The target is mRNA interferase, from bacteria.

Target sequence: MVKQVQRGEIYFANFEKGEGCEQNGTRPVLIIQNDVGNRFSPTTIVALITSVTKKLDLPTHIELPNQISLLPYHSVVLLEQLKTIDKNRLEDRVSKLDQHYMQKVNEGLSISLGMHPDFT

Starting minibinder sequence: GDPILERLKAEFKDARARFRAAEARGDAAGVIRERHDAFEQATIQLWLYLARKGRIEDAREVSAVFDEVVRELDQ

All structures and binding outcomes here are computed predictions, and none is measured.

Is the binder variant with Gln41 to Tyr and Phe66 to Tyr predicted to be stronger or weaker than the starting design?

Result: Far weaker in the prediction. Originally, Gln41 hydrogen-bonds to the target's Thr26 backbone, and Phe66 rests against target Ser51 and Tyr73. The variant cannot be placed reliably, leaving unclear whether bulk at 41 or the hydroxyl at 66 is responsible. The starting design remains the current lead.

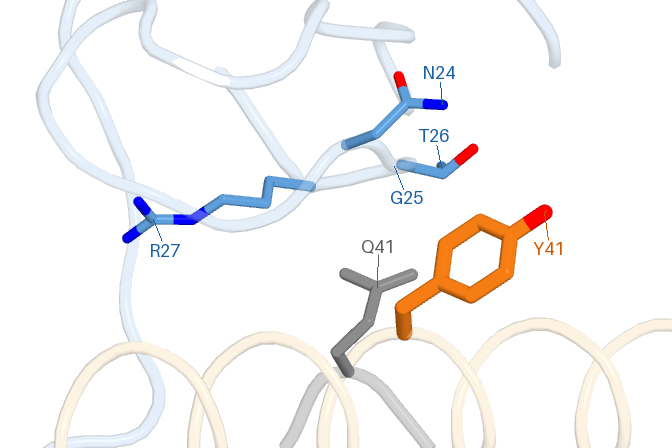
Gln41 to Tyr, with the old side chain gray, the new one orange, and target Asn24 through Arg27 blue. Each close-up shows one of several predicted models, with close polar atoms joined by dashes; the text counts only contacts that most of the models share.

In which direction do Gln41 to Arg, Ser63 to Thr and Val70 to Ala push predicted binding?

Result: Sharply downward. In the current lead, Gln41 lies against target Arg27, Ser63 bonds to the target's Pro72 backbone, and Val70 touches target Thr53. Repulsion between arginines might contribute, but no dependable complex emerges to show it.

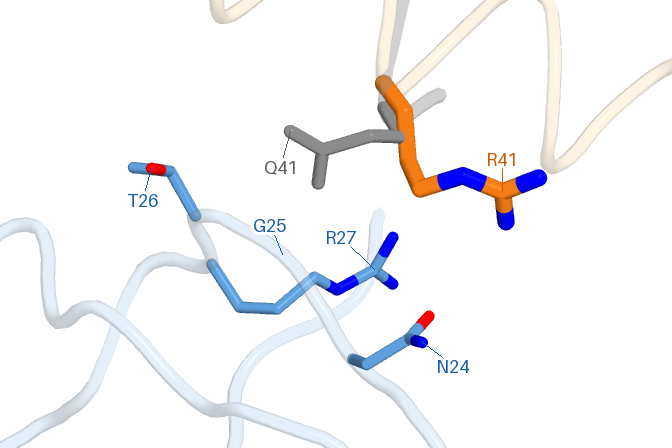
Gln41 to Arg beside target Thr26 and Arg27.

Do Asp37 to Glu and Ser63 to Asn make this a weaker binder in the prediction?

Result: Yes, much weaker. Both substitutions lengthen polar side chains that already have partners: Asp37 forms a salt bridge with target Arg27, and Ser63 bonds to target Pro72. The new contacts are uncertain, so the drop goes unexplained.

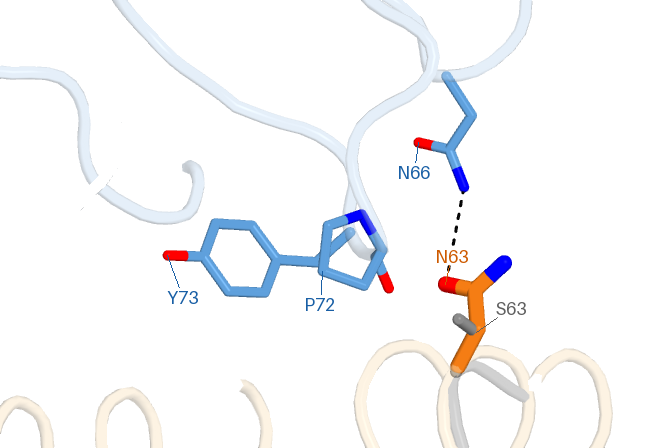
Ser63 to Asn near target Asn66, Pro72 and Tyr73.

If Gln41 to Met, Phe66 to Ile and Val70 to Ala are the only differences, does predicted binding remain the same?

Result: No, it decreases. Met41 still touches target Arg27 but lacks the amide that bonds to Thr26. Ile66 keeps target Tyr73 and loses Ser51, while Ala70 leaves target Thr53. Binder Glu40 also loses its salt bridge to Arg27, so the cost may be shared.

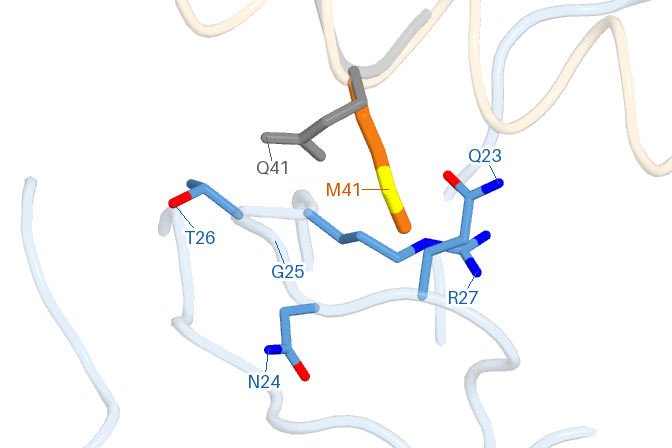
Gln41 to Met alongside target Gln23 through Arg27.

Is it true, as a colleague thinks, that Asp37 to Glu, Ala51 to Arg and Gly54 to Leu give poorer predicted binding?

Result: No, it is stronger, and this variant becomes the current lead. Arg51 reaches the target's Arg93 backbone with a hydrogen bond that alanine's side chain cannot make. Glu37 gives up the bridge to target Arg27, and position 54 stays unengaged. Binder Thr43, Leu48 and Ala59 gain contact with target Pro72, Asp92 and Leu70, respectively, which may help offset the loss.

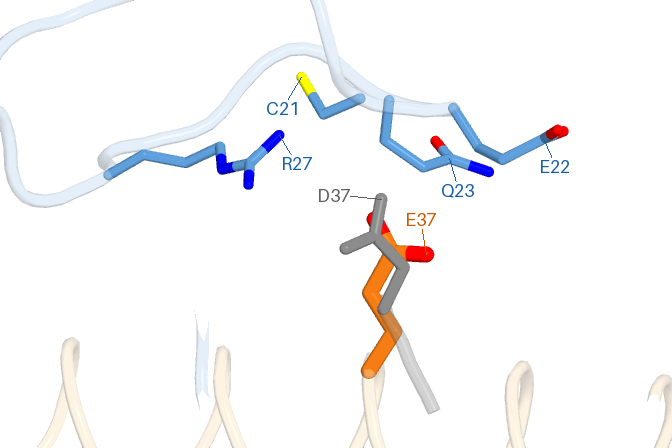
Asp37 to Glu near target Glu22 and Arg27.

Judge the variant with Glu40 to Leu, Leu48 to Tyr and Arg51 to Asp: does predicted binding drop?

Result: Yes, steeply. Leucine cannot reproduce Glu40's hydrogen bonds to target Ser51 and Tyr73, nor aspartate Arg51's bond to target Arg93. Tyr48 may crowd target Phe12, although the variant's placement is unreliable.

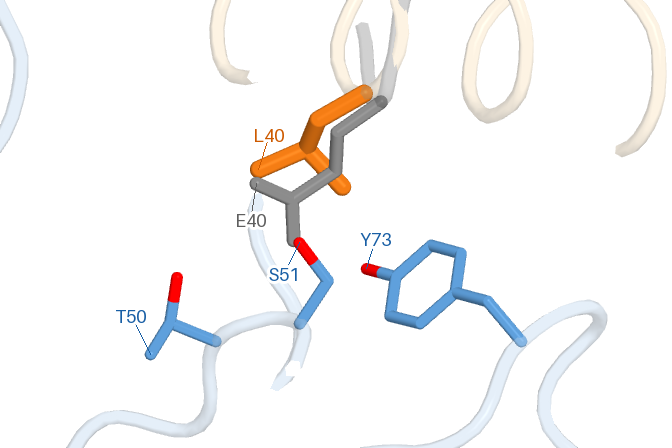
Glu40 to Leu, overlaid on the earlier design's pose, with target Thr50, Ser51 and Tyr73.

Which better describes predicted binding with Leu48 to Trp and Arg51 to Tyr: stronger or weaker?

Result: Far weaker. Leu48 fits against target Phe12 and Asp92, and Arg51 bonds to the neighbouring backbone. Large rings may not fit here, but the new arrangement is unresolved.

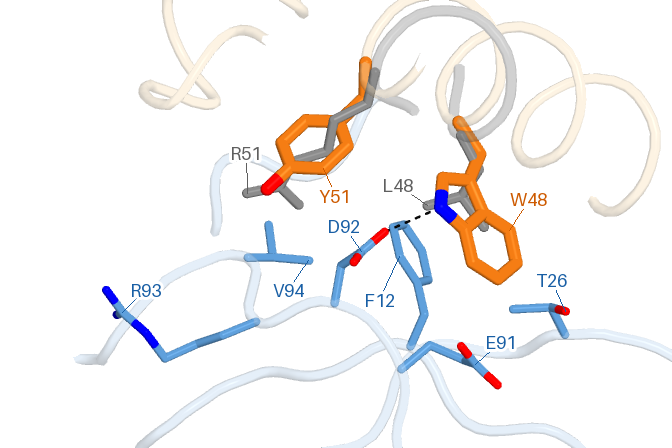
Leu48 to Trp and Arg51 to Tyr near target Phe12, Asp92 and Arg93.

Which way do Glu40 to Ile, Gln41 to His and Thr43 to Leu move predicted binding?

Result: Hardly at all, and the current lead stays. Ile40 trades hydrogen bonds for packing against target Ser51 and Tyr73, and His41 loses the bond to target Thr26. Leu43 adds target Tyr73 to its Pro72 contact, so nonpolar packing plausibly compensates.

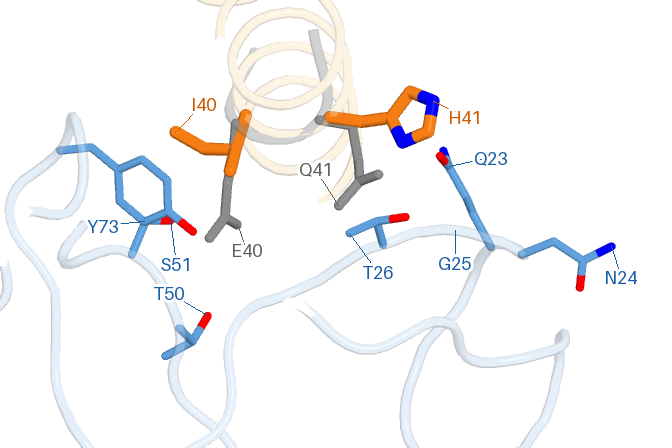
Glu40 to Ile and Gln41 to His with target Thr26, Ser51 and Tyr73.

Do Ile4 to Glu and Phe39 to Trp weaken predicted binding?

Result: No, it is essentially unchanged, and neither is kept. Neither position, in the first and second helix respectively, contacts the target consistently before or after. Elsewhere, binder Glu37 gains a salt bridge to target Lys54, while Glu40 loses its bond to target Tyr73.

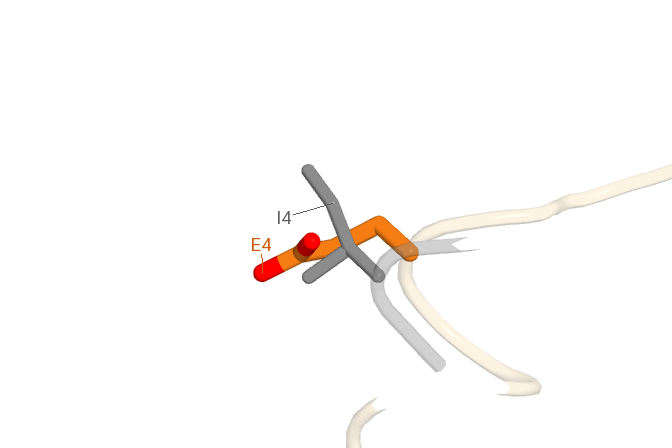
Ile4 to Glu, with no target residue near enough to draw.

With Glu40 to Gly, Gln45 to Leu and Arg51 to Leu, does predicted binding stay the same?

Result: No, it falls greatly, with no trustworthy complex. Gln45 only grazes target Thr26, so likelier causes are the removal of hydrogen-bonding side chains at 40 and 51, or glycine loosening the second helix.

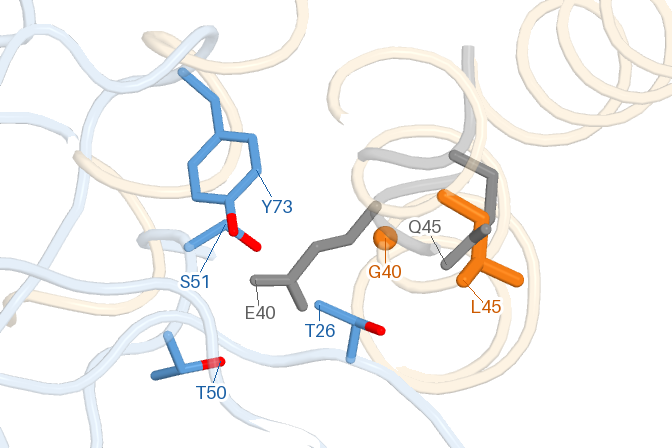
Glu40 to Gly and Gln45 to Leu, overlaid on the earlier design's pose, with target Thr26, Ser51 and Tyr73.

A colleague expects poorer binding from Leu48 to Trp, Arg52 to His and Arg60 to Met. Does the prediction agree?

Result: Yes, by a wide margin. Arg52 pairs with target Glu91 and Asp92, a role that shorter, mostly neutral histidine probably fills badly. The residues against target Phe12 and Leu70 change too, and the new contacts are unknown.

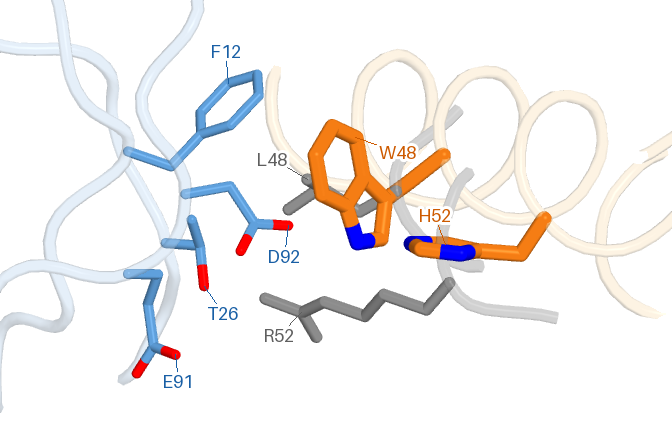
Leu48 to Trp and Arg52 to His near target Phe12, Glu91 and Asp92.

Consider Gln41 to Phe with Arg52 to Tyr: does predicted binding drop?

Result: Yes, severely. The variant finds no clear binding position. It lacks both the amide that bonds to target Thr26 and the charge facing target Glu91 and Asp92, and either loss could matter.

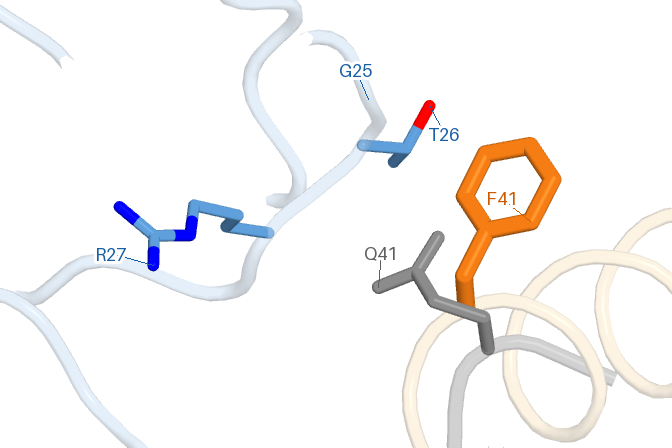
Gln41 to Phe beside target Gly25, Thr26 and Arg27.

Is predicted binding stronger or weaker with Ile44 to Glu, Leu48 to Met and Arg52 to Gln?

Result: Much weaker. Ile44 nestles among target Phe12, Thr26 and Tyr73, where burying a charge is probably costly. Met48 also replaces a Phe12 partner, and Gln52 cannot form salt bridges. No reliable structure separates these effects.

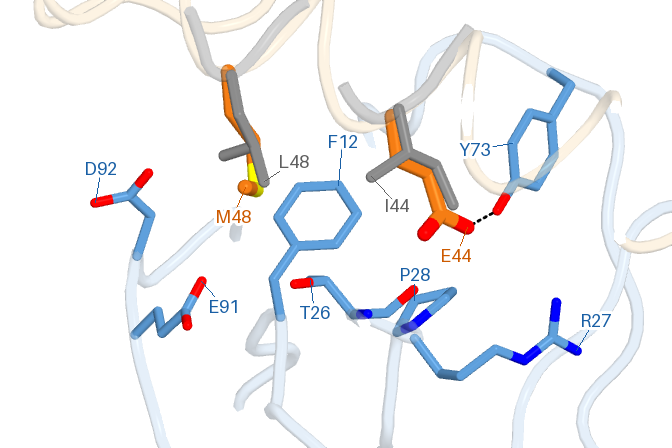
Ile44 to Glu and Leu48 to Met with target Phe12, Thr26 and Tyr73.

In which direction do Gln41 to Thr and Arg60 to Leu push predicted binding?

Result: Downward. Leu60 preserves arginine's contact with target Leu70, whereas the shorter Thr41 loses the bond to target Thr26 and merely brushes Gln23. This suggests position 41, without isolating it.

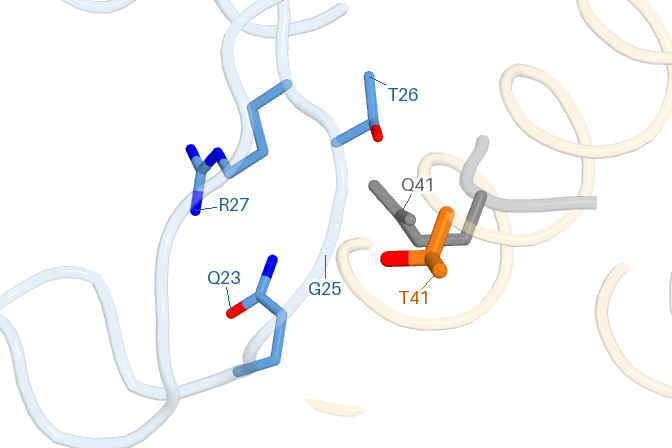
Gln41 to Thr near target Gln23 and Thr26.

Do Ala21 to Val, Arg35 to Thr and Arg60 to Lys make for weaker predicted binding?

Result: No, it is comparable, and the current lead stands. Positions 21 and 35 have no lasting target contact either way. Lysine, long and positive like arginine, maintains the contact with target Leu70.

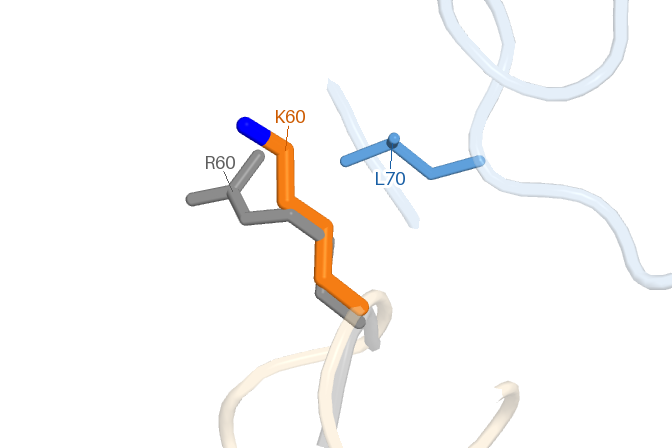
Arg60 to Lys beside target Leu70.

If only Ser63 to Asn and Asp67 to Asn are introduced, does predicted binding remain the same?

Result: No, it increases, making this the current lead. Ser63 only skims target Leu70, while the longer Asn63 hydrogen-bonds to its backbone. Binder Phe66 gains contact with target Pro72, and position 67 has no steady partner before or after. Asn63 with Glu37 fares badly in the starting design, so their effect appears to depend on the surrounding sequence.

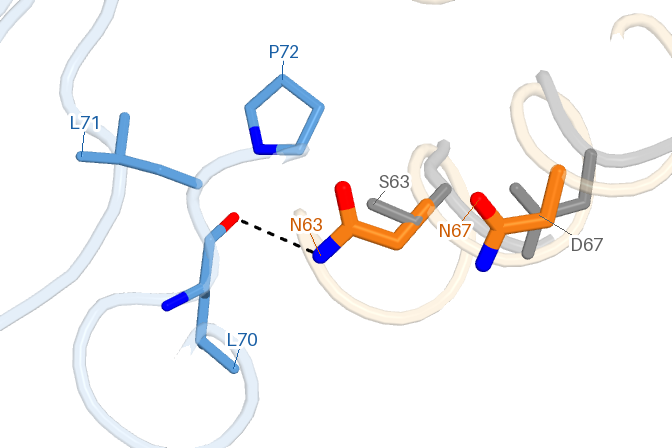
Ser63 to Asn and Asp67 to Asn with target Leu70, Leu71 and Pro72.

Is a colleague right that His36 to Leu and Ile44 to Phe reduce predicted binding?

Result: Yes, greatly. Leucine cannot supply His36's hydrogen bond to target Ser51, and phenylalanine may overfill Ile44's space against target Phe12 and Thr26. The variant's geometry is too uncertain to confirm either cause.

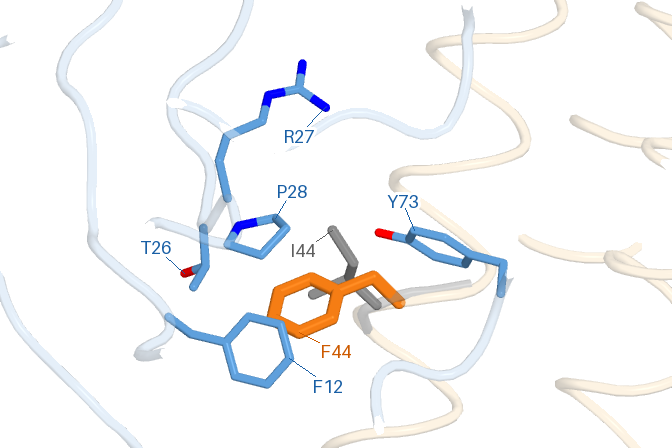
Ile44 to Phe among target Phe12, Thr26 and Tyr73.

Judge Glu40 to Tyr, Gln41 to Ser and Arg60 to Val together: does predicted binding fall?

Result: Yes, sharply. In the current lead, Glu40 pairs with target Arg27 and bonds to Thr50 and Ser51, a network that bulky, neutral tyrosine may disrupt. Ser41 and Val60 might fall short of target Thr26 and Leu70, though their placement is unresolved.

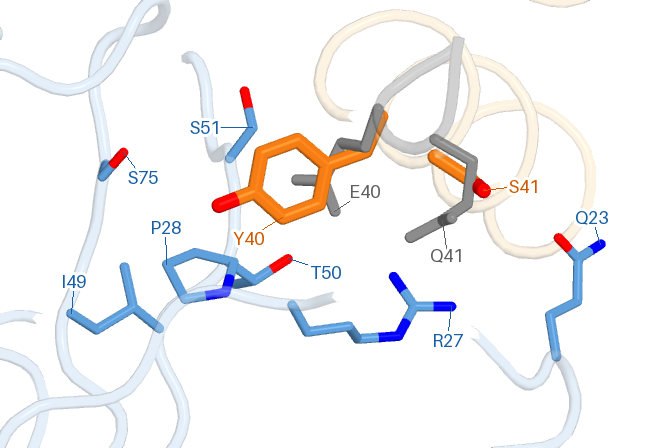
Glu40 to Tyr and Gln41 to Ser near target Arg27, Thr50 and Ser51.

Do Arg52 to Tyr and Asn63 to Val give stronger or weaker predicted binding?

Result: Far weaker. Tyr52 disengages, losing the salt bridges to target Glu91 and Asp92. Val63 touches target Leu70 but no longer bonds to its backbone. Both polar losses plausibly contribute.

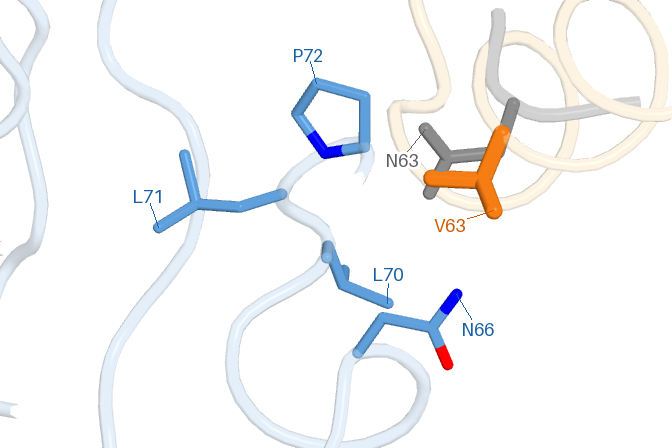
Asn63 to Val beside target Leu70 and Pro72.

The best design overall carries Asp37 to Glu, Ala51 to Arg, Gly54 to Leu, Ser63 to Asn and Asp67 to Asn. It is predicted to bind far better than the start, through a confidently modelled interface.

Final sequence: GDPILERLKAEFKDARARFRAAEARGDAAGVIRERHEAFEQATIQLWLYLRRKLRIEDAREVNAVFNEVVRELDQ

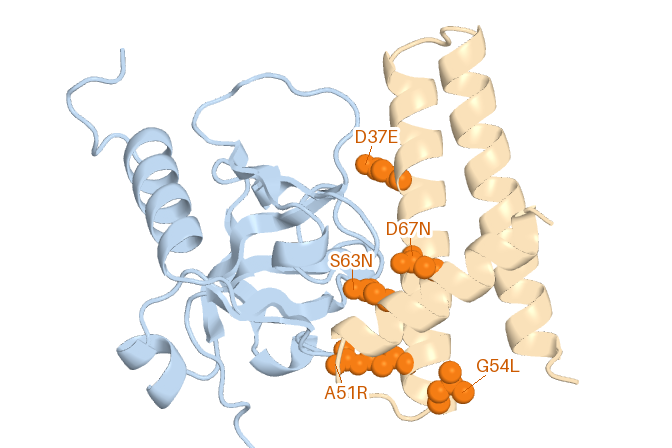
The final complex, with the target pale blue, the binder pale orange and the substituted side chains as orange spheres.

What does this target want from a binder? The predictions favor a nonpolar centre on the second helix: Ile44, Trp47 and Leu48 against target Phe12, with Thr43 beside target Pro72 and Tyr73. Polar residues flank it. At one end, His36 and Glu40 bond to target Ser51, and Gln41 to target Thr26. At the other, Arg51 reaches the target's Arg93 backbone, and Arg52 offers positive charge to target Glu91 and Asp92. On the third helix, the predictions favor Ala59, a long positive residue at 60 and the amide of Asn63 around target Leu70, with Phe66 against target Pro72.

They disfavor variants with charge or extra bulk at 44, aromatic rings at 48, or no arginine at 51 or 52. Replacing Glu40 or Gln41 is tolerated only in the combination of Ile40, His41 and Leu43. Because every variant combines substitutions, these preferences for individual positions remain inferences.